Client: An arginine stands on a helix of riboflavin kinase from Thermogladius, among several hydrophobic side chains. I am interested in a nanobody against that surface.

The target sequence is: MIALTGRVVSGLGEGALYVDLYRVFFIKYLEIDPFPGTLNIEVDNPVYVSEVLGMINPVRIPPPRPGLGGVLAYPGLIHNLRVYVVRPEKTNHPPRIVEIVSERYLRGYLRLKDGDPVTVVLLA

The starting nanobody is: QVQLQESGGGLVQAGGSLRLSCAASGITSSSYTLAWYRQTPGKQRERIAIILNSGTTFYVDSVKGRFTISRDDAKNTMYLQMNSLIPEDTAVYYCNLTINREYYREEFWGRGTQVTVSS

This is the structural model for those sequences.
């Protein structure tokens, strides 16, 4: 069992913009119609998180149009909810903020607030 | 309140065709997403087709090439044309409508219509 744990942090609304820009490709490649937004969690050890994700074969989402980058999507579960951990394909440093995409508005559905612990069980 | 009502289900022989309709009322947003789901007993409900306001469509592999989703926003009606039916298509079919709000996704379901494909 491979899992990531972090604490909920507020985004600046930029996750909604990114999810909306990639919506068609999330439907095509992940077979989900994502809620326009991300659940963001801050992890204690981003290097460890990158090593863990490196052991999992992601769904590779190509750029949907010129000027946008590719995305790596790692399937997972929060409780019984199917989610995806998403990362830019072209990044050189491990991000401290892990972005999670779902068909549900995860903060509302799970009644999460800033600082709450969240565990994502990754699917191999 | 959004209400959805499916029609057009029934019994059909394998290789045949059916057209499902979903009539919607009470829609309060100009932007909404429509989908068809199906469910067989003992299994999870599966989304098989989705259509966006733009007219863009997506299908699961098991129905691709045989089923066509369409929408007529002037009539607030969605359709599923089902061709080359096989017994594995036997299920209850549900229409689904979603509206994205700032902090919430509203989701509405029809009560379902039975499709039975006999060999």
């Amino acid at each position: 069992m491979i899992a990531l744990t972090g604490r909920v942090v507020s985004g600046l609304g930029e996750g909604a913009l990114y999810v909306d820009l990639y919506r068609v490709f999330f439907i095509k490649y992940l077979e989900i119609d994502p809620f326009p937004g991300t659940l963001n969690i801050e992890v204690d050890n981003p290097v460890y998180v990158s090593e863990v994700l490196g052991m999992i074969n992601p769904v590779r989402i190509p750029p949907p149009r010129p000027g946008l980058g590719g995305v790596l999507a790692y399937p997972g579960l929060i409780h019984n909810l199917r989610v995806y951990v998403v990362r830019p394909e072209k990044t050189n440093h491990p991000p401290r903020i892990v972005e999670i995409v779902s068909e549900r508005y995860l903060r509302g559905y799970l009644r999460l607030k800033d600082g709450d612990p969240v565990t994502v069980v990754l699917l191999a | 309140q959004v209400q959805l009502q499916e029609s057009g289900g029934g019994l059909v022989q394998a290789g045949g065709s059916l057209r499902l309709s979903c009539a919607a009322s009470g829609i309060t947003s100009s932007s909404y997403t429509l989908a068809w789901y199906r469910q067989t007993p003992g299994k999870q409900r599966e989304r098989i087709a989705i259509i966006l306001n733009s007219g863009t469509t997506f299908y699961v592999d098991s129905v691709k090439g045989r089923f066509t989703i369409s929408r007529d926003d002037a009539k607030n009606t969605m359709y599923l044309q089902m061709n080359s039916l096989i017994p594995e298509d036997t299920a209850v079919y549900y229409c689904n409508l979603t509206i994205n709000r700032e902090y919430y996704r509203e989701e509405f379901w029809g009560r379902g219509t039975q499709v039975t494909v006999s060999s």

Consultant: Every structure and binding outcome here is computed, and none is measured. Numbering runs sequentially along each chain, without an antibody scheme. The starting nanobody, which is the current lead, has no reliable pose on the target.

Client: What does R101F do in the binder's CDR3?

Consultant: It is predicted to bind worse. An aromatic ring replaces a positive charge, but neither version docks convincingly, so no contact explains the loss.

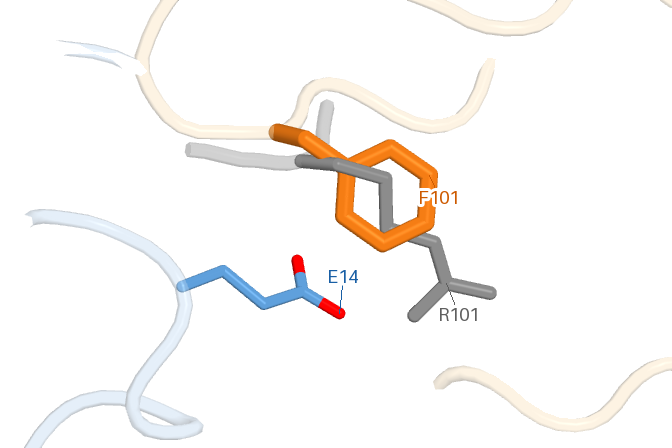
R101F is shown with target Glu14, with the old side chain in gray, the new in orange and the target's residues in blue. Dashes in these pictures mark polar contacts in a single prediction; only those that persist from model to model count as bonds in the text.

Client: How about L52S in CDR2 with N100V in CDR3?

Consultant: The pair is predicted to be damaging. One position becomes small and polar, the other hydrophobic, and the placement stays uncertain.

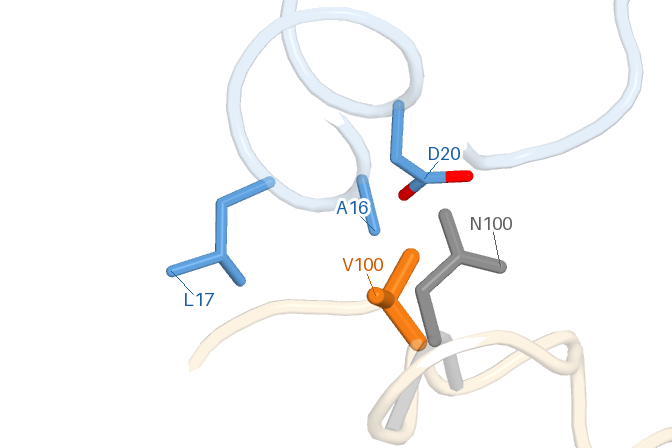
N100V is shown with target Ala16, Leu17 and Asp20.

Client: And R101M with Y103Q?

Consultant: This variant is predicted to bind worse. CDR3 gives up a charge and a ring without finding a dependable pose.

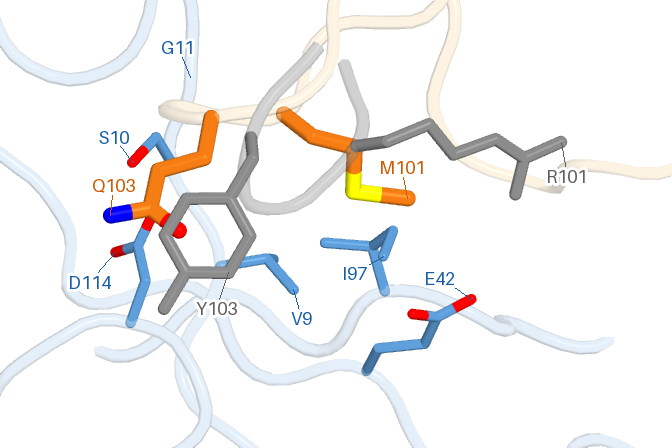
R101M and Y103Q are shown with target residues including Val9, Glu42 and Ile97.

Client: What about F58T in CDR2 with Y103D?

Consultant: Trading these two aromatics for smaller polar residues is predicted to be damaging. There is no trustworthy interface to interpret.

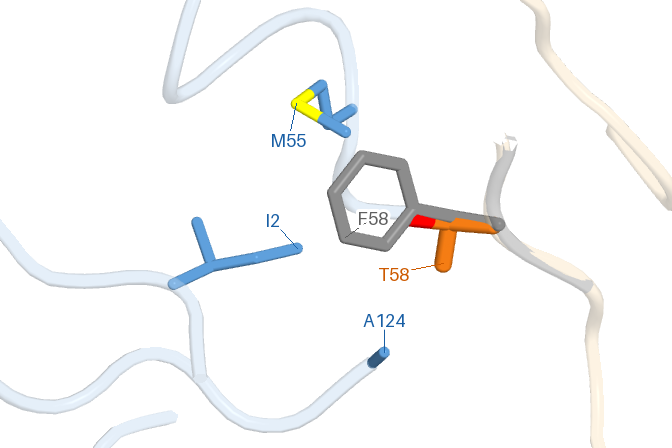
F58T is shown with target Ile2, Met55 and Ala124.

Client: How does F58S fare with R105Y in CDR3?

Consultant: It is predicted to bind worse. CDR2 loses a ring while CDR3 gains one, and the docking remains unresolved.

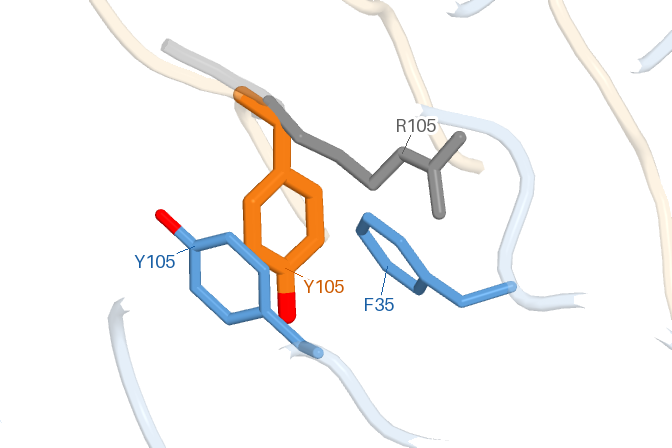
Binder mutation R105Y is shown with target Phe35 and Tyr105.

Client: And F58W with Y103D?

Consultant: With a larger ring at 58 and an acid at 103, the nanobody is predicted to bind worse, again without a credible pose. The starting sequence remains the current lead.

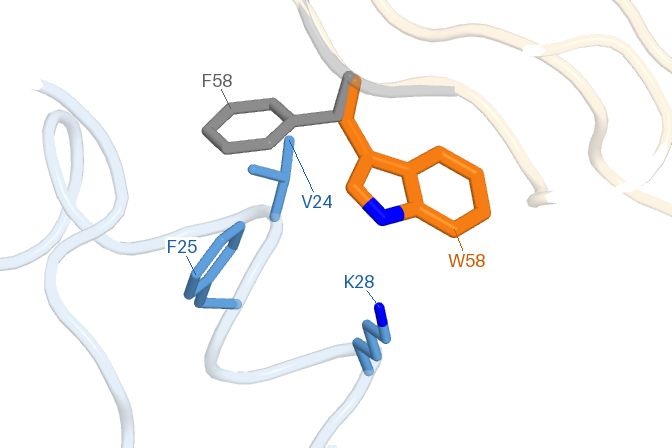
F58W is shown with target Val24, Phe25 and Lys28.

Client: What happens with N100T and Y103R?

Consultant: This variant is predicted to bind better and becomes the current lead. A defined pose emerges, with binder Thr100 against target Phe35 and Pro36, and binder Arg103 against target Tyr105. Threonine's methyl group may suit those rings, and arginine's long, flat-ended side chain can lie along an aromatic face. The mutations arrive together, so neither takes the credit alone.

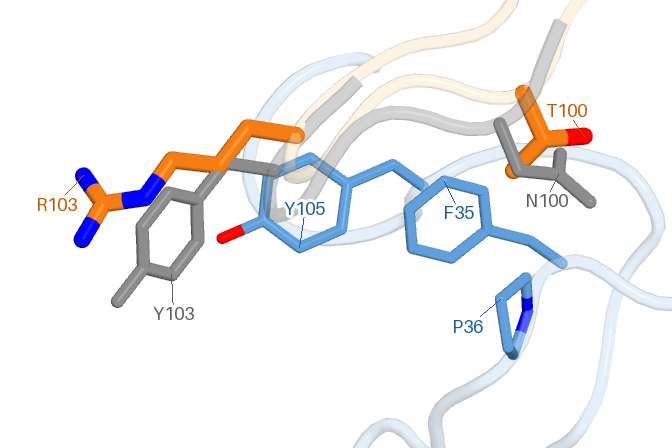
N100T and Y103R are shown with target Phe35, Pro36 and Tyr105.

Client: What does S54W do in CDR2?

Consultant: It is predicted to bind far worse. Binder Ser54 has no consistent contact with the target, and with tryptophan the pose becomes unreliable. Perhaps this arrangement cannot accommodate the large ring.

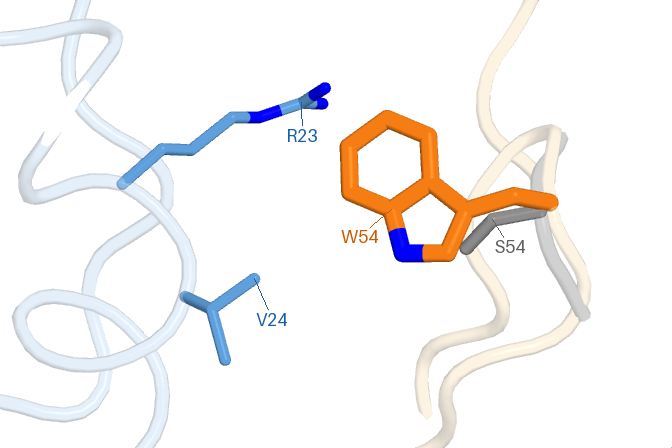
S54W is shown with target Arg23 and Val24.

Client: How about R103T with Y104R?

Consultant: The combination is predicted to be damaging. It removes binder Arg103 from target Tyr105, along with binder Tyr104's faint contact with target Phe35 and Tyr105. No clear pose survives, which suggests that an arginine one position along cannot stand in, although either mutation could be responsible.

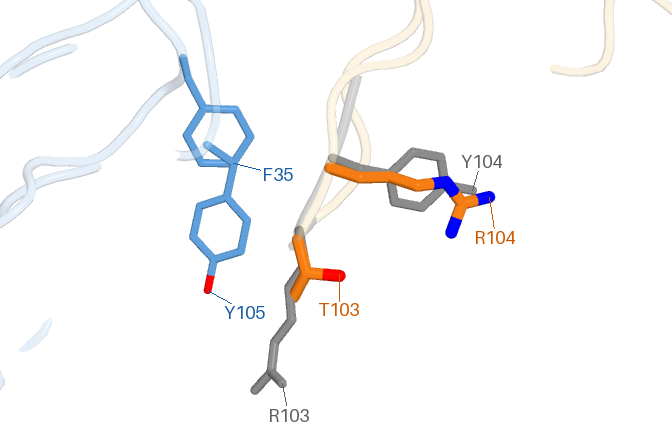
R103T and Y104R are shown with target Phe35 and Tyr105.

Client: And T100M?

Consultant: Methionine there is predicted to bind far worse. Binder Thr100 fits against target Phe35 and Pro36, whereas the longer, flexible side chain leaves the docking uncertain. The spot may need something compact, with hydrophobicity alone being insufficient.

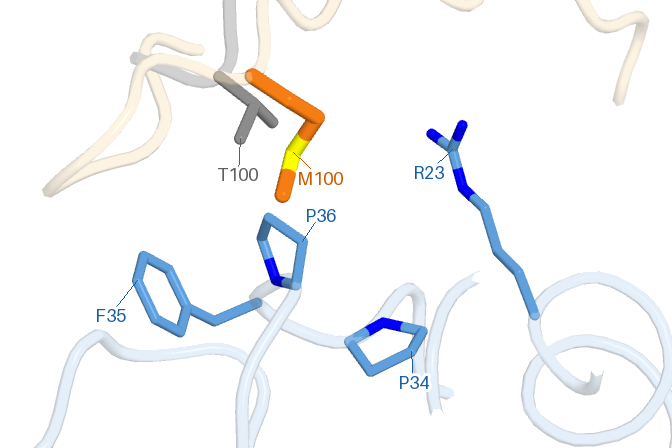
T100M is shown with target Arg23, Pro34, Phe35 and Pro36.

Client: What about L52S by itself?

Consultant: It is predicted to bind far better, and this variant becomes the current lead. Binder Leu52 rests on target Arg23 and Ile27, while serine only grazes target Val24, and the pose shifts.

Binder Arg47, in the framework, switches its salt bridge from target Glu103 to Asp33, though it also nears the like charge of target Arg23. Binder Ile50 moves from target Asp33 to Val24, a better match for a hydrophobic side chain, and binder Thr33 loses its hydrogen bond to target Arg23. The smaller residue probably lets its neighbors settle more favorably. Its earlier pairing with N100V gave no such benefit, so the rest of the sequence seems to matter.

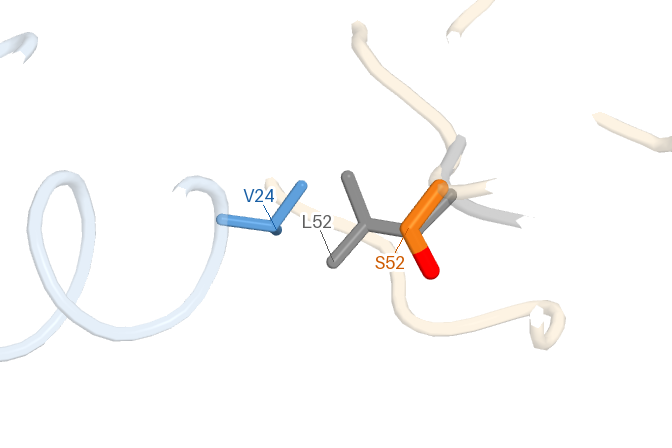
L52S is shown with target Val24.

Client: How does T33H in CDR1 fare with T56M in CDR2?

Consultant: The pair is predicted to be highly damaging. Binder Thr33 only brushes target Asp20 and Arg23, but binder Thr56 lies against target Val24 and Phe25 and hydrogen-bonds to the backbone of target Pro64. Both replacements are larger, and methionine has no hydroxyl. Crowding or the missing bond could explain why the pose is no longer reliable.

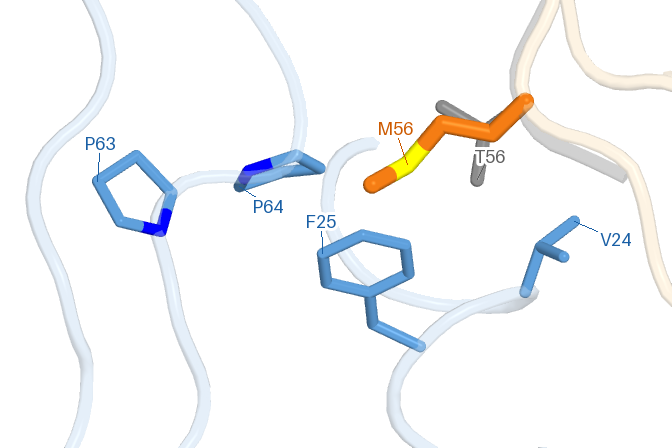
T56M is shown with target Val24, Phe25, Pro63 and Pro64.

Client: What about T100D with R103Y?

Consultant: This variant is predicted to bind far worse, and it has no settled pose. In the current lead, binder Thr100 hydrogen-bonds to target Asp20 and presses against both it and Pro36. Binder Arg103 contacts target Phe35 and Tyr105, with a hydrogen bond to the latter. An aspartate at 100 would plausibly repel target Asp20, and tyrosine may not reproduce arginine's reach, but the two effects cannot be separated.

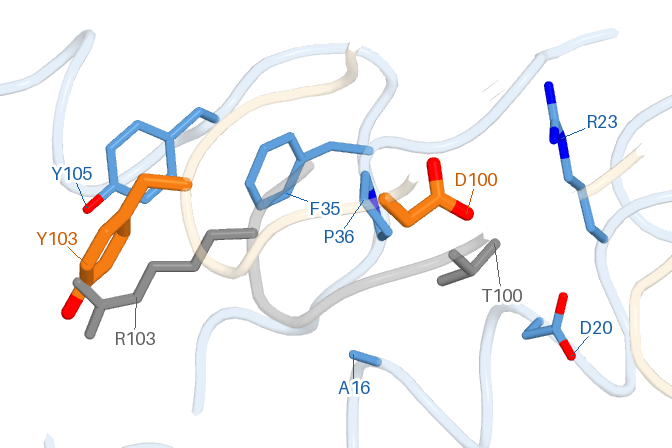
T100D and R103Y are shown with target residues including Asp20, Phe35, Pro36 and Tyr105.

Client: And S54W together with T56D?

Consultant: They are predicted to be strongly advantageous, and both enter the current lead. Binder Ser54 touches only target Arg65, whereas tryptophan spreads across target Asp20, Leu21 and Arg65. Binder Asp56 keeps threonine's contacts with target Val24 and Phe25, and exchanges the hydrogen bond to target Pro64 for a salt bridge with Arg65.

More buried surface and a matched charge could both help. S54W alone was predicted to be very damaging before the pose shifted, so its fit here may depend on Ser52, Asp56 or both.

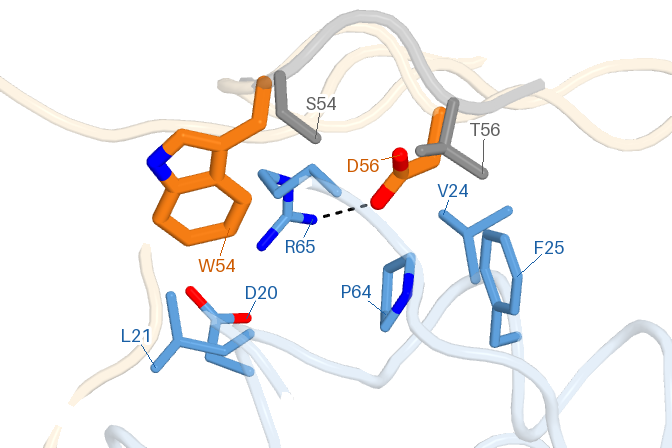
S54W and T56D are shown with target Asp20, Leu21, Val24, Phe25, Pro64 and Arg65.

Client: What does Y104I do?

Consultant: It is predicted to be tolerated, with binding about the same, and is not carried forward. Either side chain only skims target Pro36. Binder Thr100 shifts from target Pro36 to Ala16, binder Glu102 meets target Gly13, and binder Arg103 gains a backbone-to-backbone hydrogen bond with target Pro36. These adjustments bring no clear net gain.

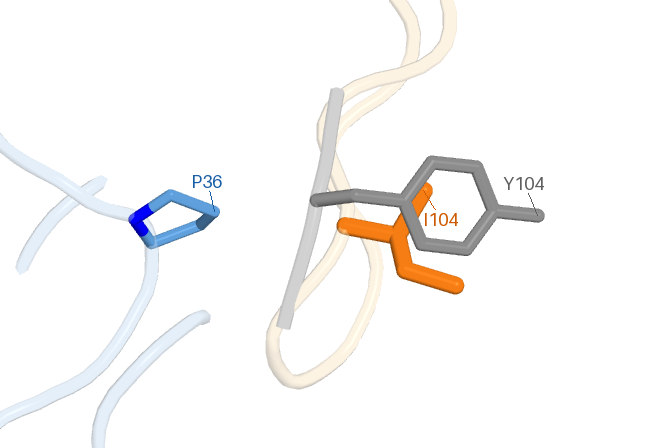
Y104I is shown with target Pro36.

Client: Which design comes out best overall?

Consultant: The one carrying L52S, S54W, T56D, N100T and Y103R. It is predicted to bind far better than the start, with a confidently modelled interface.

Its sequence is: QVQLQESGGGLVQAGGSLRLSCAASGITSSSYTLAWYRQTPGKQRERIAIISNWGDTFYVDSVKGRFTISRDDAKNTMYLQMNSLIPEDTAVYYCNLTITRERYREEFWGRGTQVTVSS

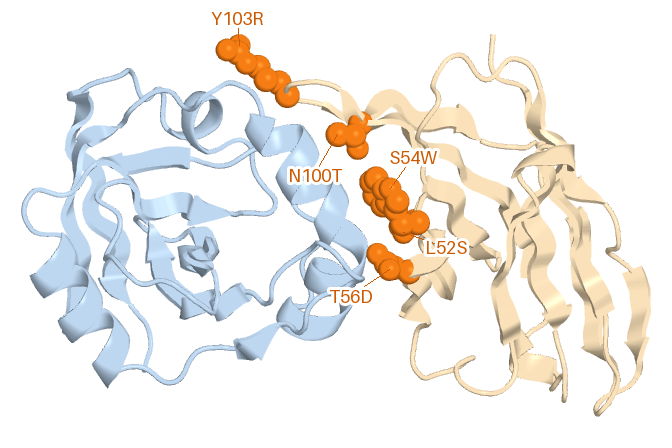
The final complex is shown with the target in pale blue, the binder in pale orange and the side chains that differ from the start as orange spheres.

Client: So what does this target want from a binder?

Consultant: The predictions favor hydrophobic cover for its helical surface, with polar partners around it. In CDR2, binder Ile50 covers target Val24, and binder Phe58 covers target Ile27 and Lys28. A small residue at 52 goes with a large aromatic at 54, over target Leu21, and an acid at 56, paired with target Arg65.

In CDR3, the predictions favor a compact hydroxyl-bearing residue at 100 beside target Asp20 and Pro36, and arginine at 103 against target Phe35 and Tyr105. Binder Thr98 hydrogen-bonds to target Arg23, while binder Arg47 and Arg105 form salt bridges with target Asp33, despite lying near Arg23's positive charge. Binder position 104 accepts tyrosine or isoleucine.

The predictions argue against methionine at 100, leucine at 52, and tryptophan at 54 without its accompanying CDR2 mutations. More tentatively, since these come only from paired mutations, they disfavor an acid at 100, larger residues at 33 and 56, and giving up the arginine at 103.